A largely oily protein surface offers few polar groups to hold a partner in register, so a binder has to match its shape while finding room for any charges of its own. That is the problem at this mostly helical site on a glutathione S-transferase family protein from Cyanophyceae. The structures and outcomes here are computed, and none has been measured at the bench.

Target sequence: MNQWVLFANATLGLGLFLEDRRDREMPRLLTPLNDILSEQPFLTGSELTVADVAVASYLYFAKLLLPIDFSDYPAVESYLERLSQRPAFRKTLGQR

Starting nanobody: QVQLVETGGGLVQAGGSLRLSCAASGSTSGIGFMGWFRQAPGKEREFVATIVWRDGTTYYADSVKGRFTISRDNGKNMVYLQMHSLKPEDTAIYYCAALEIVLDDDPYFGFYWGQGTQVTVSS

Structure prediction before any mutation:
Amino acid sequence: MNQWVLFANATLGLGLFLEDRRDREMPRLLTPLNDILSEQPFLTGSELTVADVAVASYLYFAKLLLPIDFSDYPAVESYLERLSQRPAFRKTLGQR
Amino acid sequence: QVQLVETGGGLVQAGGSLRLSCAASGSTSGIGFMGWFRQAPGKEREFVATIVWRDGTTYYADSVKGRFTISRDNGKNMVYLQMHSLKPEDTAIYYCAALEIVLDDDPYFGFYWGQGTQVTVSS
């Protein structure tokens, strides 16, 4: 299993979805992601991989479900926008 | 493609109980989460409850904690919302939602909505 897939399933889910942990965990989890994505378009480099699908799905799901925004993490926001333009991002995610 | 169909909505008196069901069909092998949202007239759609498909972990909005229980049927793509101690402010259209995550040779994710079921709680 890709280390990014494990990170998404085990770490992002707990850190973002548990309300009493979110304020502490969100900077700890999103700052390194934002730093990586400031220097490359995808998590492993220049190409979209399964790592991006796993991580981005949790980030987008959290943004839709929870009263959070990623305004302090502009590279993460740009990343989610880039993914929204790709076939890996199903159009039904917009909900218009 | 995932299709979601909600059932179980209706009219109930305050303090009463209701159970919503959601059936997922189509290409369902990649479902990572299922859950419920609601939208009252003139308000934004809001999160109610979700269940992580793989391990059954549940999350609830604060407004429903202790009153609502989300659950699933093992071996079926069914999710339920058991609602107790209903209040007039619980009146809304309740939507089932699913997050599909597929990590094979052609990876993708998608978020799907049902058509909604009306819950009306009279005082």

Residues are numbered sequentially along each chain, without an antibody numbering scheme. Every substitution is in the binder, and each trial builds on the best design so far.

## Trial 1

Q: Binder Tyr59 lies against target Phe17 and Leu18, and binder Pro107 against target Val50 and Val53. What does Tyr59→Val/Pro107→Leu do?

A: The variant scores below the starting design and has no reliable predicted pose. Losing either the broad tyrosine ring or proline's backbone constraint could be responsible.

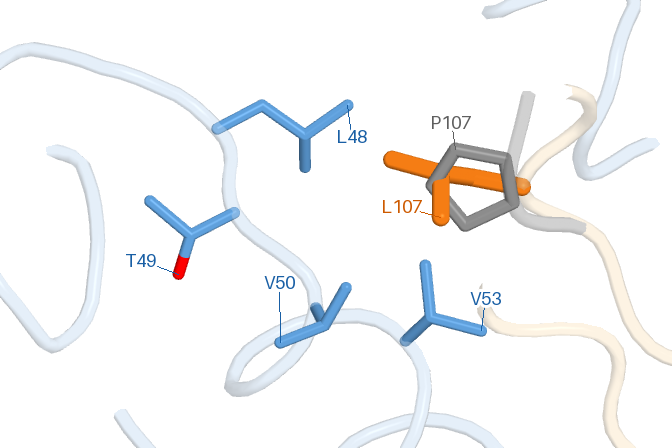
Pro107→Leu near target Val50 and Val53, with the old side chain gray, the new one orange and target residues blue. Each close-up shows one of several predicted models, with close polar atoms joined by dashes; the text follows the consensus of the predictions, so the two can differ.

## Trial 2

Q: How does Tyr59→Leu/Tyr108→Asn fare, when the first tyrosine touches target Phe17 and Leu18 and the second Ala88 and Arg90?

A: It scores below the start, with uncertain placement. Asparagine may cover less target surface than tyrosine, but neither substitution is isolated.

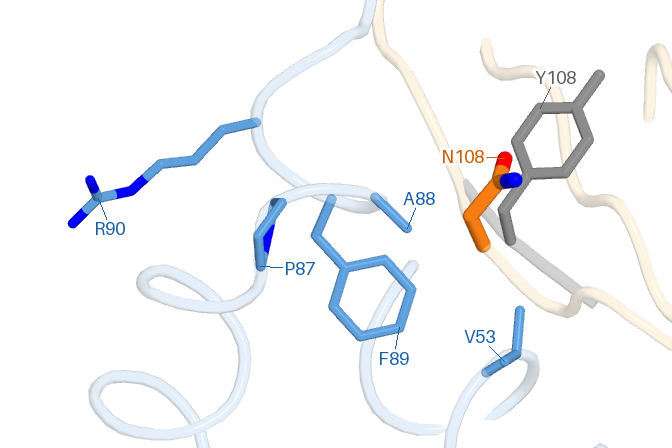
Tyr108→Asn near target Ala88 and Arg90.

## Trial 3

Q: Binder Phe33 meets target Tyr58 and Phe61, while binder Tyr108 meets Ala88 and Arg90. What follows from Phe33→Tyr/Tyr108→Gln?

A: This pair also comes in below the start, without a dependable pose. Both changes add polarity, which may suit these packing contacts poorly.

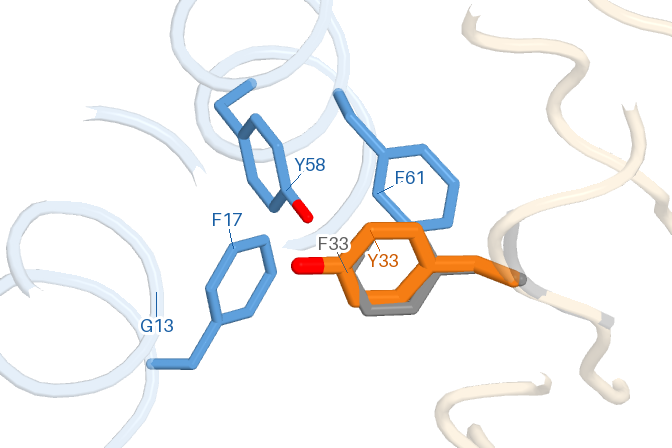
Phe33→Tyr overlaid on the earlier pose, near target Tyr58 and Phe61.

## Trial 4

Q: Gly32, in the binder's CDR1 loop, makes no lasting target contact. What happens with Gly32→Asp?

A: The design scores below the start and cannot be placed reliably. In this setting, aspartate may bring a charge that is not well enough paired.

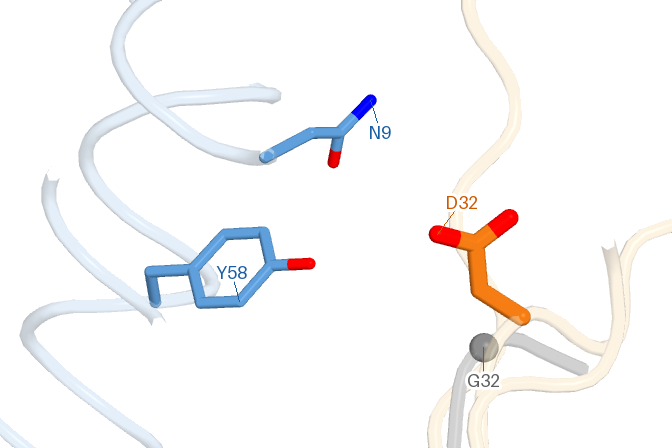
Gly32→Asp near target Asn9 and Tyr58.

## Trial 5

Q: In the binder's CDR3 loop, Leu99 touches target Phe61 and Tyr112 touches Thr92. What about Leu99→Ile/Tyr112→Leu?

A: The score falls below the start's, and the pose is doubtful. Isoleucine branches nearer the backbone than leucine, so shape may matter, though the lost ring could equally be the cause.

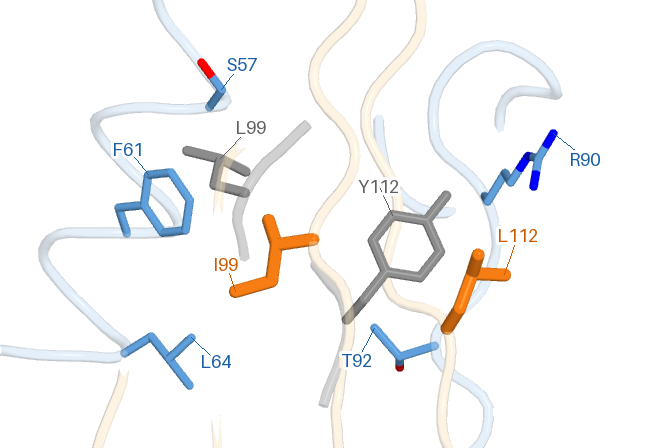
Leu99→Ile/Tyr112→Leu near target Phe61 and Thr92.

## Trial 6

Q: Binder Tyr59 contacts target Phe17 and Leu18. Binder Phe111 contacts Phe61 and Leu64, and its backbone hydrogen-bonds to Thr92. How does Tyr59→Phe/Phe111→Arg compare?

A: It scores below the start, with no trustworthy pose. A charge beside oily target residues is a plausible cost, though the missing hydroxyl may contribute.

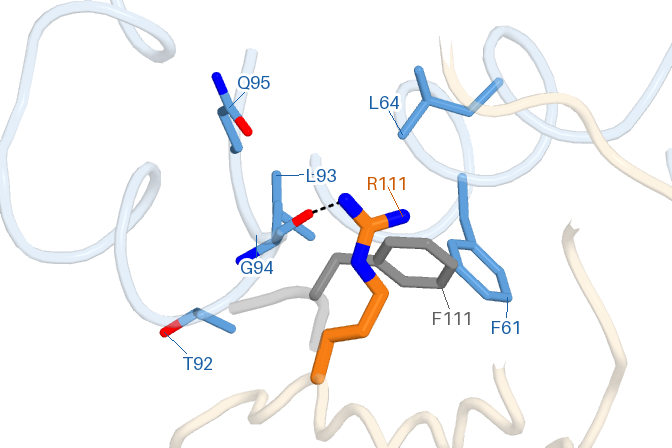
Phe111→Arg near target Phe61, Leu64 and Thr92.

## Trial 7

Q: What comes of Phe33→Tyr/Leu103→Val, where the phenylalanine rests on target Tyr58 and Phe61 and the leucine on Val5, Val53 and Ala54?

A: Again the variant scores below the start, its position unresolved. Valine may lack the reach, or the added hydroxyl may be unwelcome.

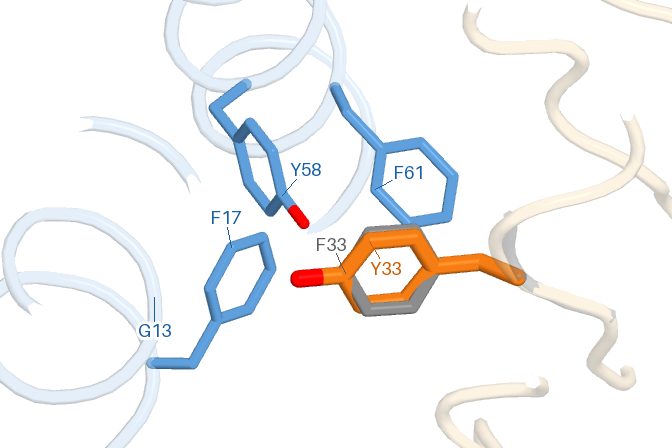
Phe33→Tyr overlaid on the earlier pose, near target Phe17, Tyr58 and Phe61.

## Trial 8

Q: Binder Leu99 sits on target Phe61, and binder Pro107 on Val50 and Val53. What does Leu99→Val/Pro107→Ile bring?

A: It brings a score below the start's and an unreliable pose. Both replacements are hydrophobic, which suggests that oiliness alone is not enough.

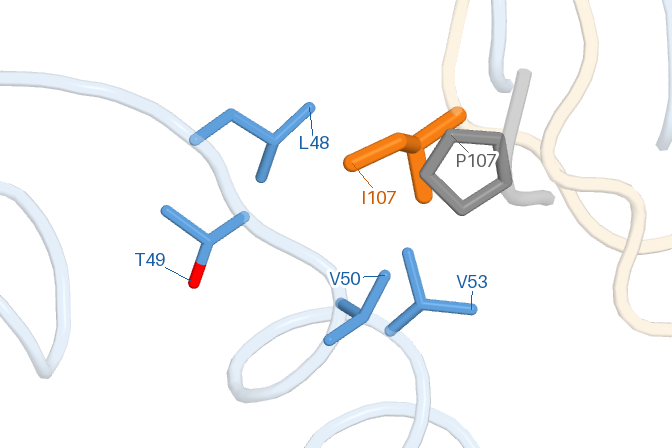
Pro107→Ile near target Val50 and Val53.

## Trial 9

Q: How does Leu99→Tyr/Tyr112→Thr do, replacing the residues that touch target Phe61 and Thr92, respectively?

A: This variant scores below the start and settles nowhere convincingly. Tyrosine could crowd target Phe61, or threonine could offer too little surface.

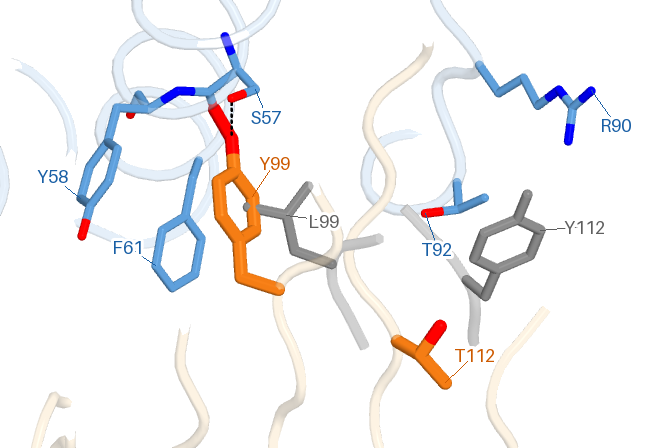
Leu99→Tyr/Tyr112→Thr near target Phe61 and Thr92.

## Trial 10

Q: Binder Pro107 touches target Val50 and Val53. Binder Phe109 nestles among Val53, Ala56, Ser57, Tyr60 and Phe89, with backbone hydrogen bonds to Ala88 and Arg90. What of Pro107→Trp/Phe109→Ile?

A: The result is below the start, with no clear pose. Isoleucine probably fills less of the ring's space, and tryptophan may distort the loop.

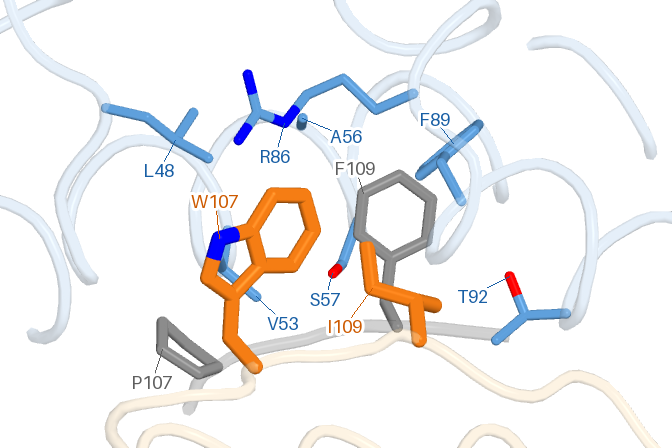
Pro107→Trp/Phe109→Ile near target Val53, Ala56, Ser57 and Phe89.

## Trial 11

Q: What does Pro107→Thr do alone, at the contact with target Val50 and Val53?

A: It scores below the start, and its placement is uncertain. This isolates the proline, whose rigid, nonpolar ring may shape CDR3 for those valines.

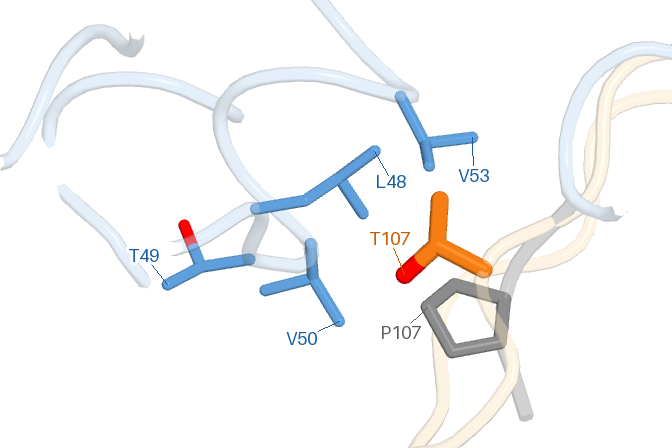
Pro107→Thr overlaid on the earlier pose, near target Val50 and Val53.

## Trial 12

Q: Binder Phe111 lies on target Phe61 and Leu64, with a backbone hydrogen bond to Thr92. What is the effect of Phe111→Val?

A: The variant scores above the start and is carried forward. Val111 only grazes the target, but binder Phe37 gains contact with target Leu64, Leu99 with Leu65, and Ile101 with Phe61. Binder Phe33 loses target Tyr58, and Leu103 loses Val5. The smaller side chain may let its neighbours settle closer.

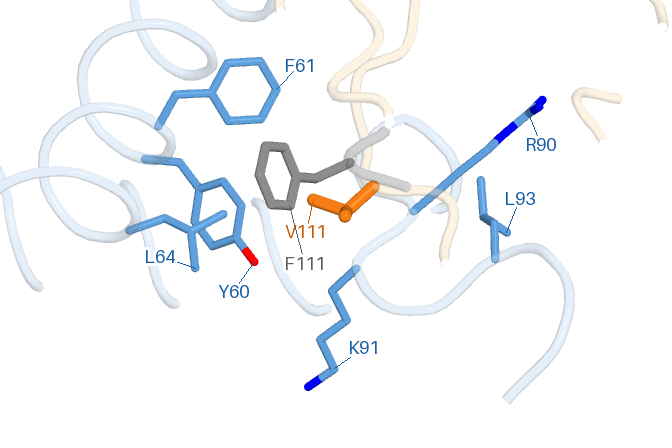
Phe111→Val near target Tyr60, Phe61 and Leu64.

## Trial 13

Q: Binder Leu99 now touches target Phe61, Leu64 and Leu65, and binder Phe109 still occupies its niche around Val53, Tyr60 and Phe89. How does Leu99→Tyr/Phe109→Leu fare?

A: It scores far below the best design so far, without a credible pose. Added bulk at 99, a lost ring at 109, or both may spoil the fit.

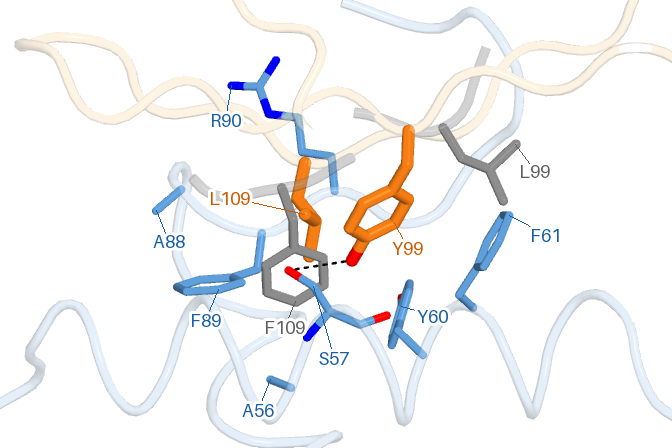
Leu99→Tyr/Phe109→Leu near target Tyr60, Phe61 and Phe89.

## Trial 14

Q: Thr50, in the binder's CDR2, touches target Leu65. What happens with Thr50→Arg?

A: The score drops far below that of the best design so far, and no firm pose emerges. A long, charged side chain may be hard to accommodate in this arrangement.

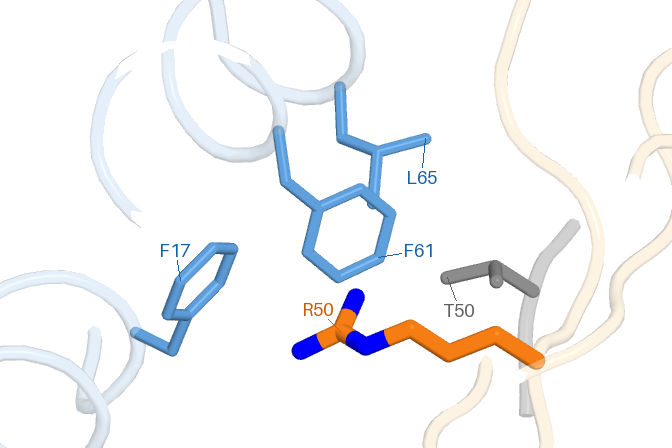
Thr50→Arg near target Phe17, Phe61 and Leu65.

## Trial 15

Q: With binder Gly32 lacking a steady contact and binder Thr50 on target Leu65, what does Gly32→Asp/Thr50→Arg do?

A: The pair scores above the best design so far, and both substitutions are kept. The pose shifts. Asp32 hydrogen-bonds to target Asn9 and Tyr58, while Arg50 bonds to the Asn9 backbone and lies along Gly13 and Phe17. Binder Phe33 regains target Tyr58, and Phe37 trades Leu64 for Phe61 and Leu66. Binder Phe47 leaves target Leu65, and Tyr59 leaves Phe17.

Each substitution did worse alone, although Asp32 was tried before Val111 was present. Together they may support a pose in which both charges find polar partners.

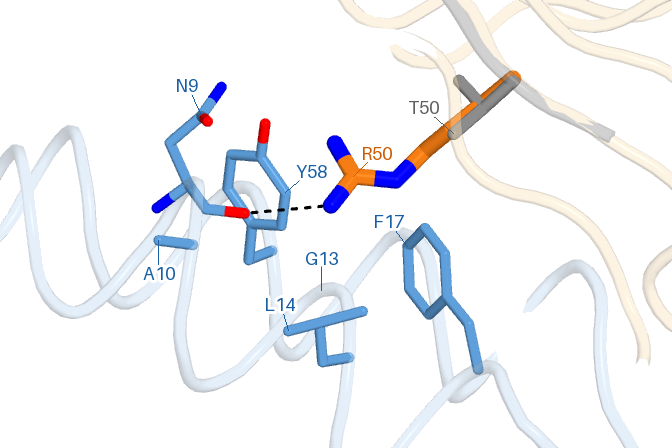
Thr50→Arg, with the old binder overlaid on the new pose, near target Asn9, Gly13 and Phe17.

## Trial 16

Q: Binder Tyr59 now touches target Leu14, and binder Ile101 touches Ser57 and Tyr58. How does Tyr59→Leu/Ile101→Leu compare?

A: It scores above the best design so far and takes its place. Leu59 reaches target Leu14, Phe17 and Leu18, and Leu101 lies on Val53 and Ala54. Binder Leu103 and Pro107 regain target Val5 and Val50, while Asp32 no longer packs against Tyr58. The leucines appear to fit the shifted pose, but neither earns the credit alone. Leu59 also appeared in trial 2, with a different partner and background.

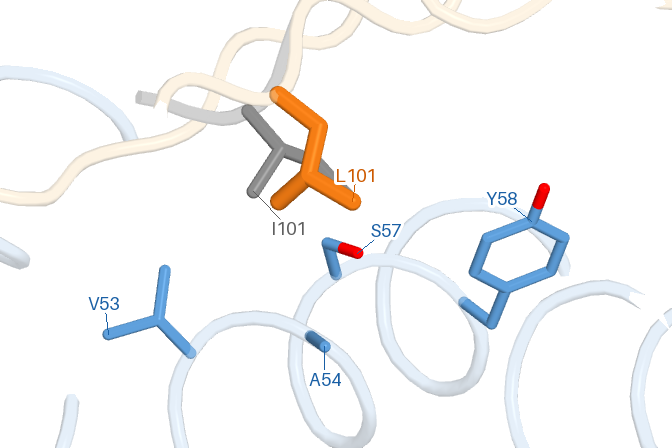
Ile101→Leu near target Val53, Ala54, Ser57 and Tyr58.

## Trial 17

Q: What does Leu59→Pro/Leu101→Gly do, when the first leucine covers target Leu14, Phe17 and Leu18 and the second Val53 and Ala54?

A: The variant scores far below the best design so far and has no dependable pose. Both changes remove nonpolar surface, and proline may also disturb the backbone.

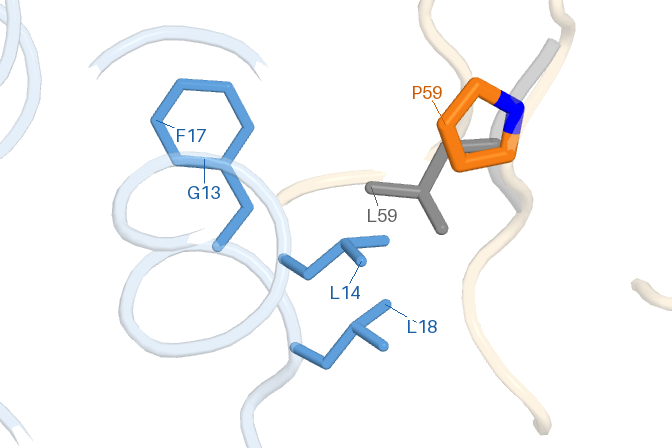
Leu59→Pro overlaid on the earlier pose, near target Leu14, Phe17 and Leu18.

## What this target wants

The overall best comes from trial 16 and carries Gly32→Asp/Thr50→Arg/Tyr59→Leu/Ile101→Leu/Phe111→Val. It scores far above the start, with a confidently predicted interface.

Final nanobody: QVQLVETGGGLVQAGGSLRLSCAASGSTSGIDFMGWFRQAPGKEREFVARIVWRDGTTLYADSVKGRFTISRDNGKNMVYLQMHSLKPEDTAIYYCAALELVLDDDPYFGVYWGQGTQVTVSS

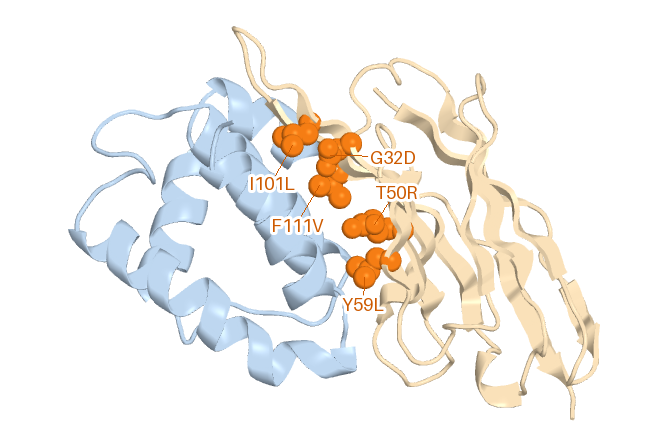
The final complex, with the target pale blue, the binder pale orange and side chains that differ from the start as orange spheres.

The predictions favor closely fitted nonpolar side chains. In CDR3, binder Leu101, Leu103 and Pro107 cover the patch around target Val53, and Phe109 sits beside Tyr60 and Phe89. Target Phe61 is surrounded by binder Phe33, Phe37, Leu99 and Val111, with valine preferred to phenylalanine at that last position. Binder Phe47 and Leu59 cover target Phe17 and Leu18, while framework Arg45 hydrogen-bonds to the backbone of target Leu64 and Leu65.

New charges are favored here only as the pair Asp32 and Arg50, which end up hydrogen-bonding to target Tyr58 and lying against Phe17, respectively. The predictions argue against adding either alone, replacing Pro107, or stripping the leucines from both 59 and 101. Changes at binder positions 33, 99, 103, 108, 109 and 112 also fared poorly, though only ever in combinations, so their individual costs remain uncertain.